Redesigning a nanobody against a zinc-ribbon protein, edit by edit

An arginine on a strand of the target sets much of the character of this site: a long, positively charged side chain amid leucine, phenylalanine, tyrosine and proline. A binder here has to deal with both the charge and the grease. The target is a Zn-ribbon domain-containing OB-fold protein from Nitrospirota, and the binder is a nanobody.

Target sequence: MARKKKEPRPDVVPFEIPDRIEMNYRYSYGGISPFFRAIKEEANLLGSRCARCKKTYLPPRINCSQCYRPTKWVPLGNEGTVITCTTVYYATSRFFSKTPFVCAYIRVDGADTLLLQNIILDDVTQARPGIRVRALFRPERKGEMADFYFVPV
Starting nanobody: EVQLVESGGGLVQPGGSLRLSCAASGFTFSRSEMAWFRQAPGKEREGVSGITIIAGETYYADSVKGRFTISSDNAKNTVYLQMNSLRPEDTAVYYCARTKNLGVLTIDPKTYDYWGKGTLVTVSS

The two are predicted to dock like this:
């Protein structure tokens, strides 16, 4: 009894359909919205402090990580010290500066935690732990981390 | 010690162009935030455009967006203002200004502490 051979399907030849998907979203930062509002509206770094543990968070936390009590908002200055850094030579995101740039963990004065942010230097080879930096806020701000960066003082 | 010297002003017809220069000395140019201001007779000094020298970030007053371009040349310690499509209402003395430390770019003259003597731009038929 001969098995019936299936006829081969015609080759499927792909064709390209140009298309574009564009979406708009509205969203909220929730309980840390005051931090981003301070960036957008006041060009200011707003931390949060646990009075019980005497620890100041930047980026802010709604609750203390040690005692879990609610924190209170505290304005901070815009100067700090680089704790660790690296130079980025390739970037694919629109939210980063052109390459090369320095990405760093910065301790802003008055904070007990570190803030991850870009540093713009005229000479990237001078980026090292211990350099003093200051925040510069872009003139048109959307309420996001890309609204500011650090430069040497 | 700090010196800001503007040049490039003059008389130009409406629709014309001028390029202003601000030569800077006596400070670390690359770590400065600088701006152009203007003052027409009988009016308050108003911000025109600003730049962070180290980052090249710029801003413009709404009245000049699309017509004026601020730039800098770090090798020459010079800030430029390219003014195109000039209008009679652009007539003013143009001032270059610098701040020591700026946490934000602004058009508020109170945040600037060193000023040039100005250069006159007249836009008239």
């Amino acid at each position: 009894m001969a098995r019936k051979k299936k006829e081969p399907r015609p080759d499927v030849v792909p064709f390209e359909i140009p298309d574009r998907i564009e979406m708009n979203y509205r969203y909220s930062y929730g309980g840390i919205s005051p931090f981003f509002r301070a960036i957008k509206e006041e060009a200011n770094l707003l931390g949060s402090r646990c009075a019980r543990c005497k620890k100041t968070y930047l980026p802010p936390r709604i609750n203390c990580s040690q005692c879990y009590r609610p924190t209170k908002w505290v304005p901070l200055g815009n100067e700090g010290t680089v704790i660790t850094c690296t130079t980025v030579y390739y970037a694919t995101s629109r939210f980063f500066s052109k390459t090369p740039f320095v990405c760093a963990y910065i301790r802003v004065d008055g904070a007990d935690t570190l803030l991850l942010q870009n540093i713009i230097l005229d000479d990237v080879t001078q980026a090292r732990p211990g350099i003093r930096v200051r925040a510069l806020f872009r003139p048109e701000r959307k309420g996001e981390m890309a609204d500011f960066y650090f430069v040497p003082v | 010690e700090v010196q800001l010297v503007e040049s490039g002003g003059g008389l130009v017809q409406p629709g014309g162009s001028l390029r202003l220069s601000c030569a800077a000395s006596g400070f670390t140019f690359s770590r400065s935030e600088m701006a152009w201001f203007r003052q027409a007779p009988g009016k308050e000094r108003e911000g025109v455009s600003g730049i962070t020298i180290i980052a090249g970030e710029t801003y413009y007053a709404d009245s000049v967006k699309g017509r004026f371009t601020i730039s800098s040349d770090n090798a020459k310690n010079t800030v430029y203002l390219q003014m195109n499509s000039l209008r009679p209402e652009d007539t003013a003395v143009y001032y270059c200004a610098r701040t020591k430390n700026l946490g934000v770019l602004t058009i508020d003259p109170k945040t600037y502490d060193y000023w040039g003597k100005g250069t006159l731009v007249t836009v008239s038929s």

Residues are counted sequentially along each chain, not by an antibody numbering scheme. The arginine is the target's R134. Near it lie the target's A135, L136 and F137, then Y149, V151 and P152 on other strand positions, with loop residues such as N78, R138, P139 and E140 around them. The starting nanobody meets this surface with all three CDRs. Its E33 forms a salt bridge with the target's R134, its E57 does the same with R138, and the backbone of its G103 pairs with the backbone of F137.

Every structure and every effect on binding below is computed from models; none has been tested in the laboratory.

Each mutant is compared with the parent, the best design so far. An edit is carried forward only when its mutant becomes the new parent.

1. Does R31V/V104Y improve binding, or is it a liability? In CDR1, the binder's R31 bonds through its backbone to the target's R134 and through its side chain to the backbone of V153. In CDR3, the binder's V104 rests against the target's A43 and F137. The mutant is predicted to be a liability, so the parent stays. V31 keeps the backbone bond to R134 but loses the one to V153, while Y104 covers the same two residues as before. Valine's side chain cannot hydrogen-bond, which may be the cost, though the pair does not separate the two edits.

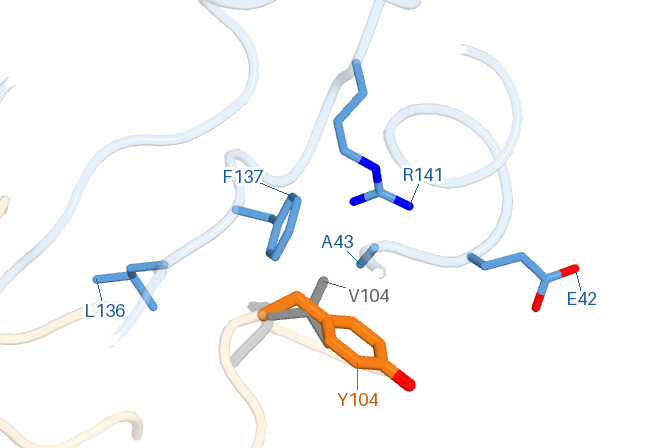
The V104Y edit, with the old side chain in gray, the new one in orange and the target's E42, A43, L136, F137 and R141 in blue. Throughout, dashed lines are the polar contacts of just the one model drawn; the text follows the consensus of the predictions, so the two can differ.

2. Would it be possible for you to tell me how binding shifts, if at all, with the E33V/N101W variant of this binder? The binder's E33, in CDR1, pairs with the target's R134 and lies against L136; its N101, in CDR3, only grazes R134. Predicted binding shifts downward, and the parent stays. W101 spreads over the target's R134, A135 and L136, but V33 holds nothing reliably, and R31 loses its backbone bond to R134. Valine is perhaps too short to keep the greasy contact with L136.

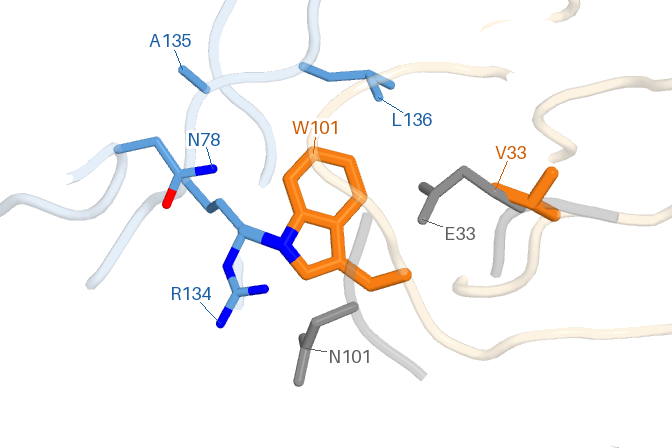
The N101W and E33V edits beside the target's N78, R134, A135 and L136.

3. Does E33I/G103T make the binder–target association less stable? E33 has the same two partners as before, R134 and L136 on the target. The binder's G103, in CDR3, offers only its backbone, paired with that of the target's F137. No: the association is predicted to become more stable, and both edits are carried forward. I33 gives up the salt bridge but still covers L136, and T103 keeps the backbone pairing while adding contact with N78. Elsewhere, K100 gains a backbone bond to R134 as R31 loses its own, and E57 trades packing against Y149 for a hydrogen bond to it. A nonpolar isoleucine plausibly suits L136, but the two edits share the credit.

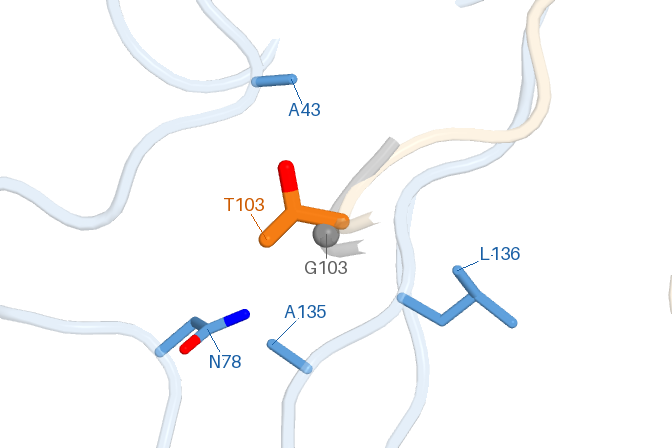
The G103T edit beside the target's A43, N78, A135 and L136.

4. Does L102D/T103D compromise recognition of the target? In the new parent, the binder's L102 bonds through its backbone to the target's R134, while T103 touches N78 and pairs backbone to backbone with F137. No: recognition is predicted to improve, and both edits are carried forward. D102 keeps its backbone bond. D103 keeps its pairing with F137, hydrogen-bonds to N78 and forms a salt bridge with R134. R31 regains its backbone bond to R134 and Y59 gains a hydrogen bond to E140, though S30 loses its bond to D122. Negative charge near a positive arginine is a likely reason, with the two aspartates untested singly.

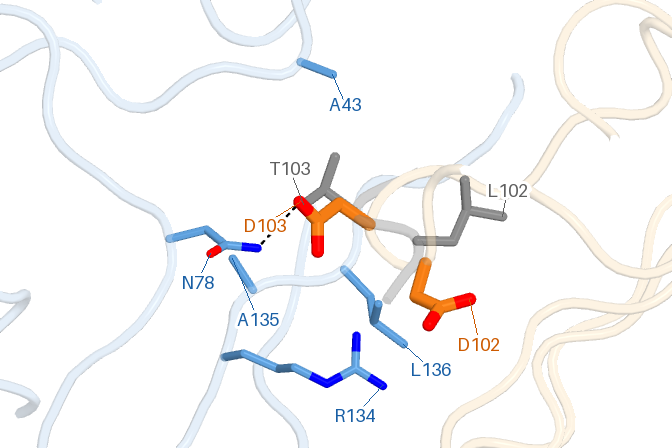
The T103D and L102D edits beside the target's A43, N78, R134, A135 and L136.

5. I only have budget for variants that improve binding. Does Y59H/V104Y qualify? The binder's Y59, in CDR2, lies against the target's P139 and E140 and hydrogen-bonds to E140; V104 now makes only slight contact with A43, F137 and R141. It doesn't qualify: predicted binding goes down by a large margin, and the parent stays. H59 keeps P139 but loses E140, even as Y104 settles firmly against A43 and F137. The binder's K65 picks up a salt bridge with E140. The loss of tyrosine's own hold on E140 may matter more than these gains.

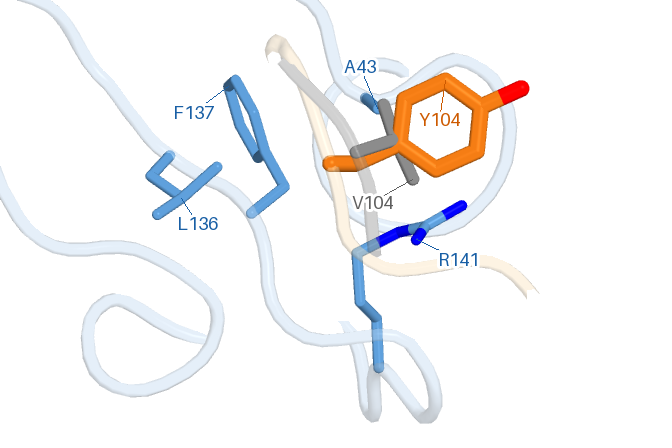
The V104Y edit beside the target's A43, L136, F137 and R141.

6. Does T52W/Y59R improve binding, or is it a liability? The binder's T52, in CDR2, sits against the target's L136, and Y59 holds P139 and E140. This is a liability by a wide margin, according to the prediction, and the parent stays. The model cannot place the mutant reliably, so no new contacts can be read. Tryptophan is far larger than threonine and may not fit there, but the arginine at 59 could equally be responsible.

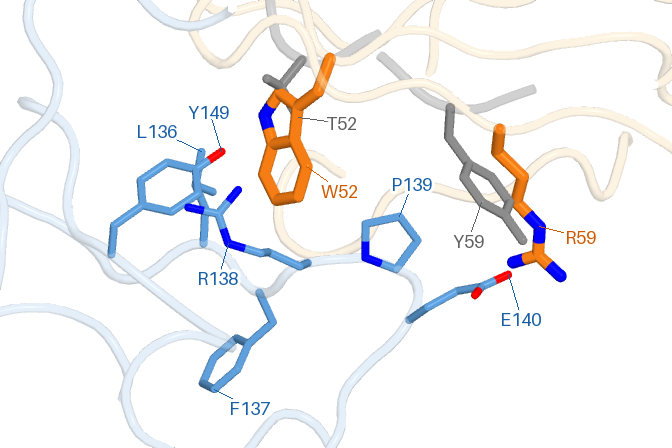
The T52W and Y59R edits beside the target's L136, F137, R138, P139, E140 and Y149.

7. Would you be able to say how binding shifts, if at all, with the A55L/Y59V variant? The binder's A55, in CDR2, nestles against the target's Y149; Y59 again serves P139 and E140. Predicted binding shifts sharply downward, and the parent stays. Here too the model settles on no dependable arrangement, so the contacts explain little. One plain difference is that valine lacks the hydroxyl with which tyrosine can hydrogen-bond to E140.

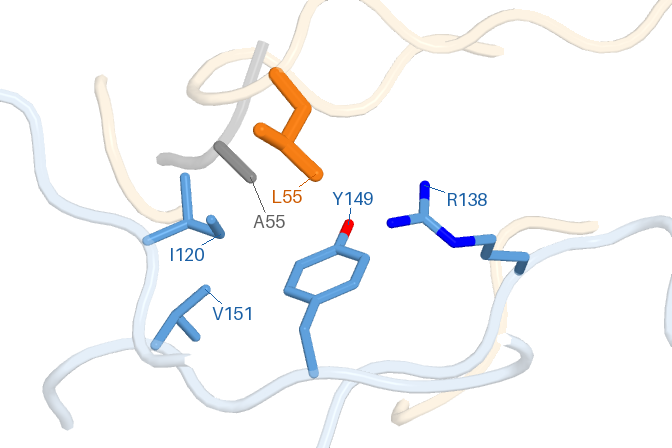
The A55L edit beside the target's I120, R138, Y149 and V151.

8. Does T99N/D113A make the association less stable? Both residues belong to the binder's CDR3, and neither has a lasting contact with the target. No: the association is predicted to become more stable, and both edits are carried forward. N99 and A113 don't touch the target either. What changes is nearby: R31's side chain gains a bond to the backbone of the target's P152 and lies against that residue, while D103 loses its hydrogen bond to N78. Any benefit from these edits must be indirect, and the contacts don't show how it arises.

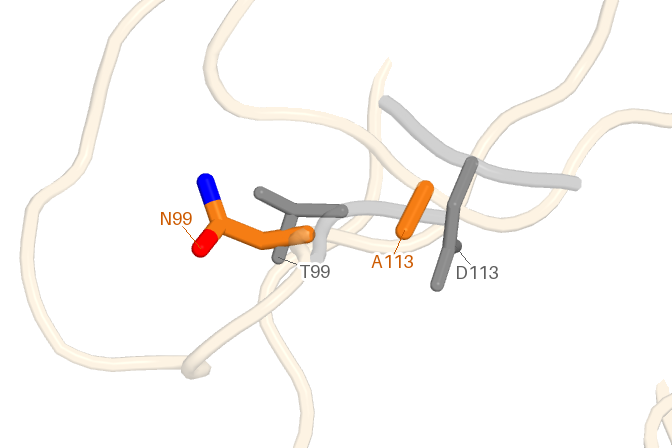
The T99N and D113A edits, with no target residue close enough to be drawn.

9. Does R31L/L105F compromise recognition of the target? The binder's R31 now does a lot: its backbone bonds to the target's R134, and its side chain bonds to the backbones of P152 and V153 and lies along both. L105, in CDR3, pairs backbone to backbone with F137 and covers P139. Yes, recognition is predicted to be compromised, and the parent stays. L31 retains only the backbone bond, whereas F105 keeps its contacts and adds R138. Leucine cannot replace arginine's side-chain hydrogen bonds, a likely part of the loss.

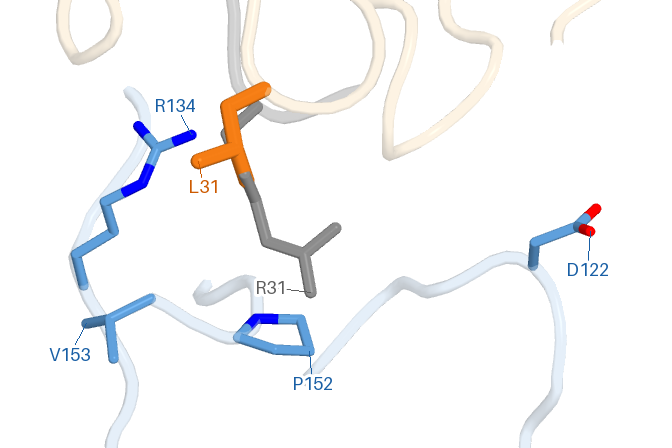
The R31L edit beside the target's D122, R134, P152 and V153.

10. With budget only for variants that improve binding, does D103W/L105I qualify? In the current parent, the binder's D103 is held by its backbone pairing with the target's F137, and L105 has that same kind of pairing plus P139. It doesn't: predicted binding goes down by a large margin, and the parent stays. W103 keeps the pairing and leans on N78; I105 also keeps its pairing and touches F137 and P139. Yet R31 loses its bond to P152's backbone, Y59 its contact with E140, and V104 its contact with A43. Replacing a small acid with a large, uncharged ring may disturb the surroundings.

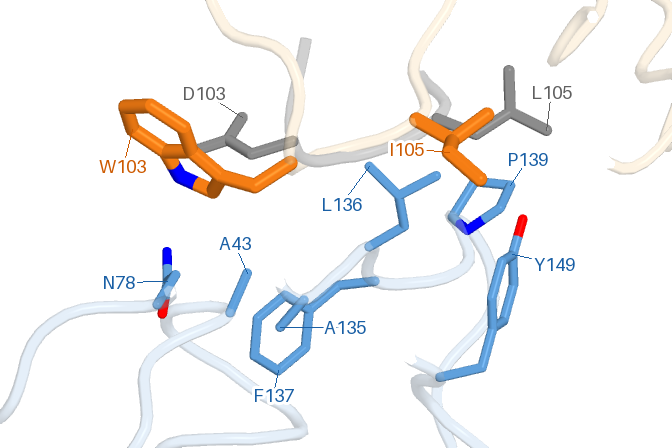
The D103W and L105I edits beside the target's A43, N78, A135, L136, F137, P139 and Y149.

11. Is D103L/L105A an improvement in binding, or a liability? The parent residues are the same two: D103 paired with the target's F137, L105 paired with F137 and covering P139. The prediction is a severe liability, and the parent stays. L103 keeps the backbone pairing and adds N78; A105 keeps its pairing but lets go of P139. T52 also loses L136. Alanine is probably too small to cover the proline, though the loss of D103's charge may count as well.

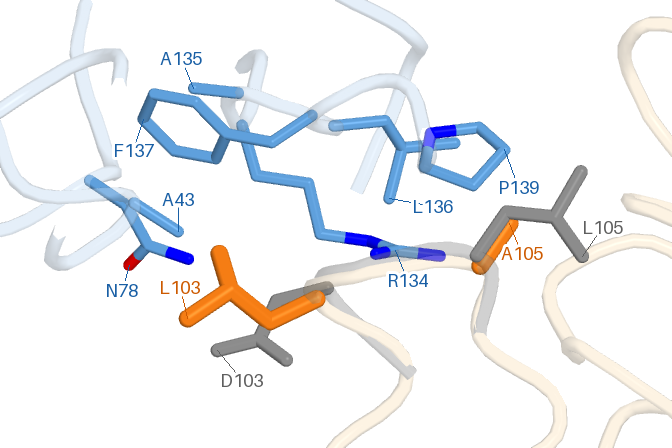
The D103L and L105A edits beside the target's A43, N78, R134, A135, L136, F137 and P139.

12. How does binding shift, if at all, with the R31W/L105Y variant? R31 holds the target's R134, P152 and V153, and L105 holds F137 and P139. Predicted binding shifts far downward, and the parent stays. The model finds no trustworthy placement, so the new side chains' contacts are unknown. Tryptophan is bulky and lacks arginine's positive charge, which may be why it fails to stand in for it.

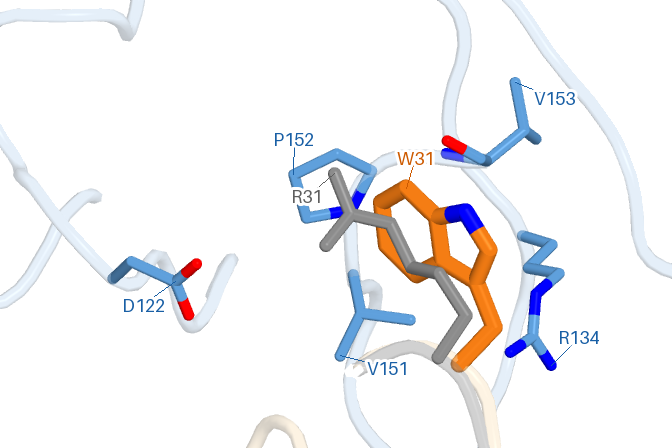
The R31W edit, laid onto the earlier design's pose, beside the target's D122, R134, V151, P152 and V153.

13. Does E57W/L105M make the association less stable? The binder's E57, in CDR2, forms a salt bridge with the target's R138, lies against it, and hydrogen-bonds to Y149. Its L105 has its usual F137 and P139. Yes, the association is predicted to become less stable, and the parent stays. W57 reaches widely, over I120, L136, F137, R138, P139 and Y149, but M105 keeps only P139, and R31 loses its side-chain hold on V153. Broad aromatic contact seems not to repay the lost charge pair with R138.

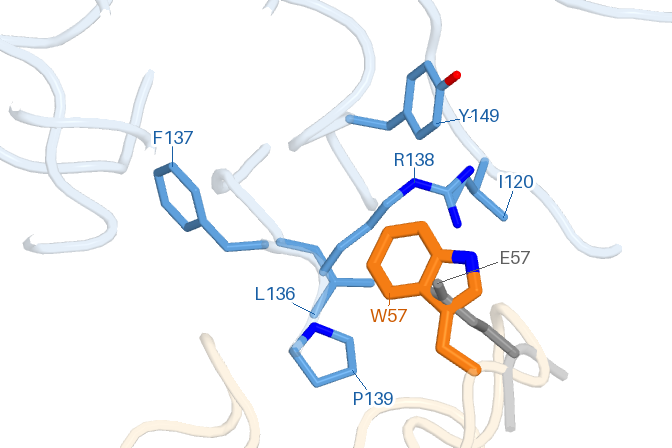
The E57W edit beside the target's I120, L136, F137, R138, P139 and Y149.

14. Does D102L/D103G compromise recognition of the target? The binder's D102 bonds through its backbone to the target's R134, and D103 pairs with F137. This mutant restores the starting residues at both positions. Yes, recognition is predicted to be badly compromised, and the parent stays. L102 loses its bond to R134, while G103 keeps its pairing; S30 regains D122 and I54 regains L121. Removing two negative charges near R134 is a plausible cause.

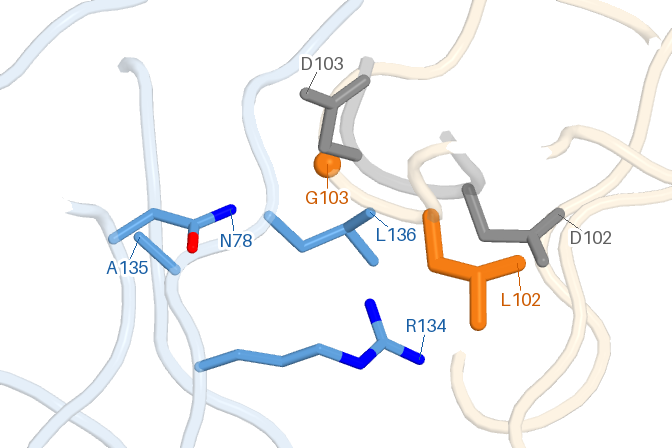
The D103G and D102L edits beside the target's N78, R134, A135 and L136.

15. If only variants that improve binding can be funded, does E57I/Y59L qualify? E57 holds the target's R138 and Y149, and Y59 covers P139 and E140. It doesn't; predicted binding goes down steeply, and the parent stays. I57 touches only Y149 and L59 only P139. T52 loses L136, I54 loses P152, and L105 loses its backbone pairing with F137. Isoleucine has no charge to offer R138, a likely contributor.

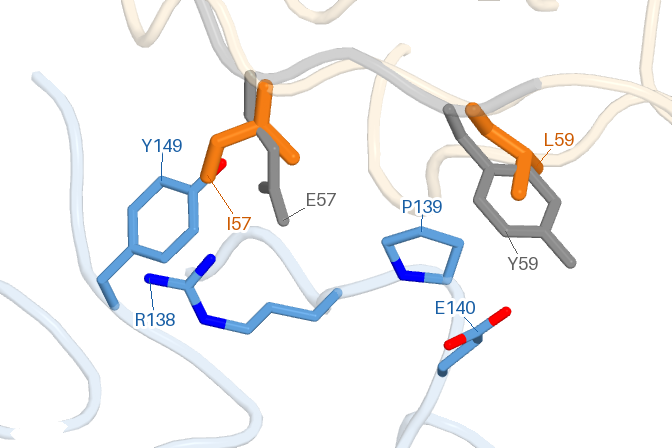
The E57I and Y59L edits beside the target's R138, P139, E140 and Y149.

16. Does I54M/N101E improve binding, or is it a liability? The binder's I54, in CDR2, fills in against the target's V151 and P152, while N101 is only marginally in reach of R134. The prediction is a heavy liability, and the parent stays. M54 keeps V151 alone, and E101 finds no lasting partner. D103 gains N78, L136 and a salt bridge with R134, but R31 loses P152 and D102 its backbone bond to R134. The weaker hold on nonpolar P152 may outweigh the added charge pair.

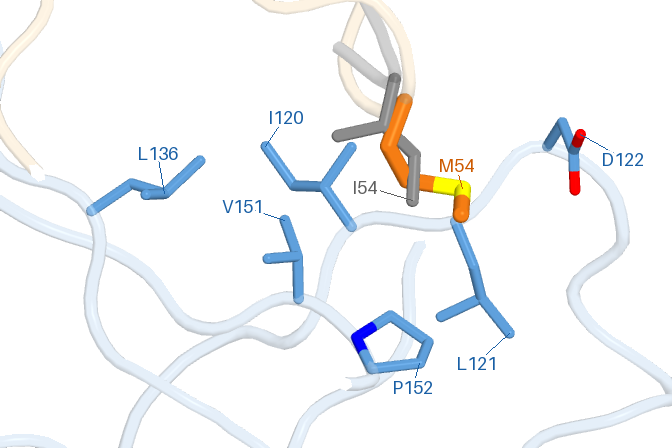
The I54M edit beside the target's I120, L121, D122, L136, V151 and P152.

17. In which direction, if any, does binding shift with N101T/L105I? N101 has its marginal contact with the target's R134, and L105 its pairing with F137 and its cover over P139. Predicted binding shifts strongly downward, and the parent stays. T101 has no lasting contact, and I105 is left with only a loose touch on F137 and P139. R31 loses its backbone bond to R134, Y59 loses E140, and the binder's D62 ends up near E140, a like charge. The weakened hold at 105 is one likely reason.

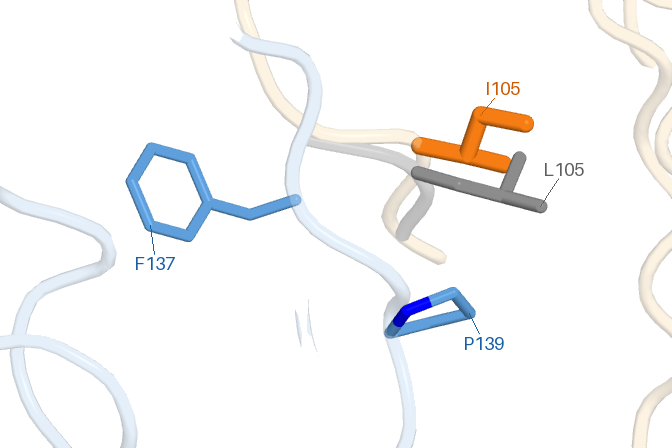
The L105I edit beside the target's F137 and P139.

The overall best is therefore the mutant from paragraph 8. It carries E33I, T99N, L102D, G103D and D113A relative to the start, and is predicted to bind far better than the starting design.

Final nanobody: EVQLVESGGGLVQPGGSLRLSCAASGFTFSRSIMAWFRQAPGKEREGVSGITIIAGETYYADSVKGRFTISSDNAKNTVYLQMNSLRPEDTAVYYCARNKNDDVLTIDPKTYAYWGKGTLVTVSS

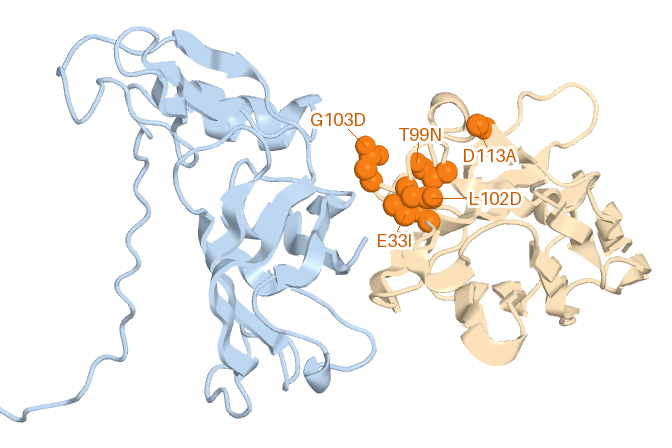
The whole final complex, with the target in pale blue, the binder in pale orange and the side chains that differ from the start as orange spheres.

What does this target want from a binder? The predictions favor an arginine at binder position 31, whose side chain can hydrogen-bond to the backbones of the target's P152 and V153; valine, leucine and tryptophan all fare worse there. At 57 they favor a glutamate facing R138, over both broad tryptophan and greasy isoleucine. At 59 they favor tyrosine against P139 and E140, over histidine, arginine, valine and leucine.

Around the target's nonpolar patches, shape seems to count. Isoleucine suits 33, beside L136, and 54, beside V151 and P152. Small residues are favored at 52 and 55, and leucine at 105, where phenylalanine, isoleucine, alanine, tyrosine and methionine all lose. Valine at 104 does better than tyrosine. Near R134, the predictions favor aspartates at 102 and 103, although the salt bridge from D103 is not a steady feature of the final model, so their benefit may come partly from general charge attraction.

What should be avoided is trading a charged or hydrogen-bonding side chain for sheer bulk: added contact often accompanies a worse prediction. These lessons keep one doubt. Every mutant changes two positions at once, so repeated losses at a position are suggestive, not proof, and the gain from T99N/D113A remains unexplained.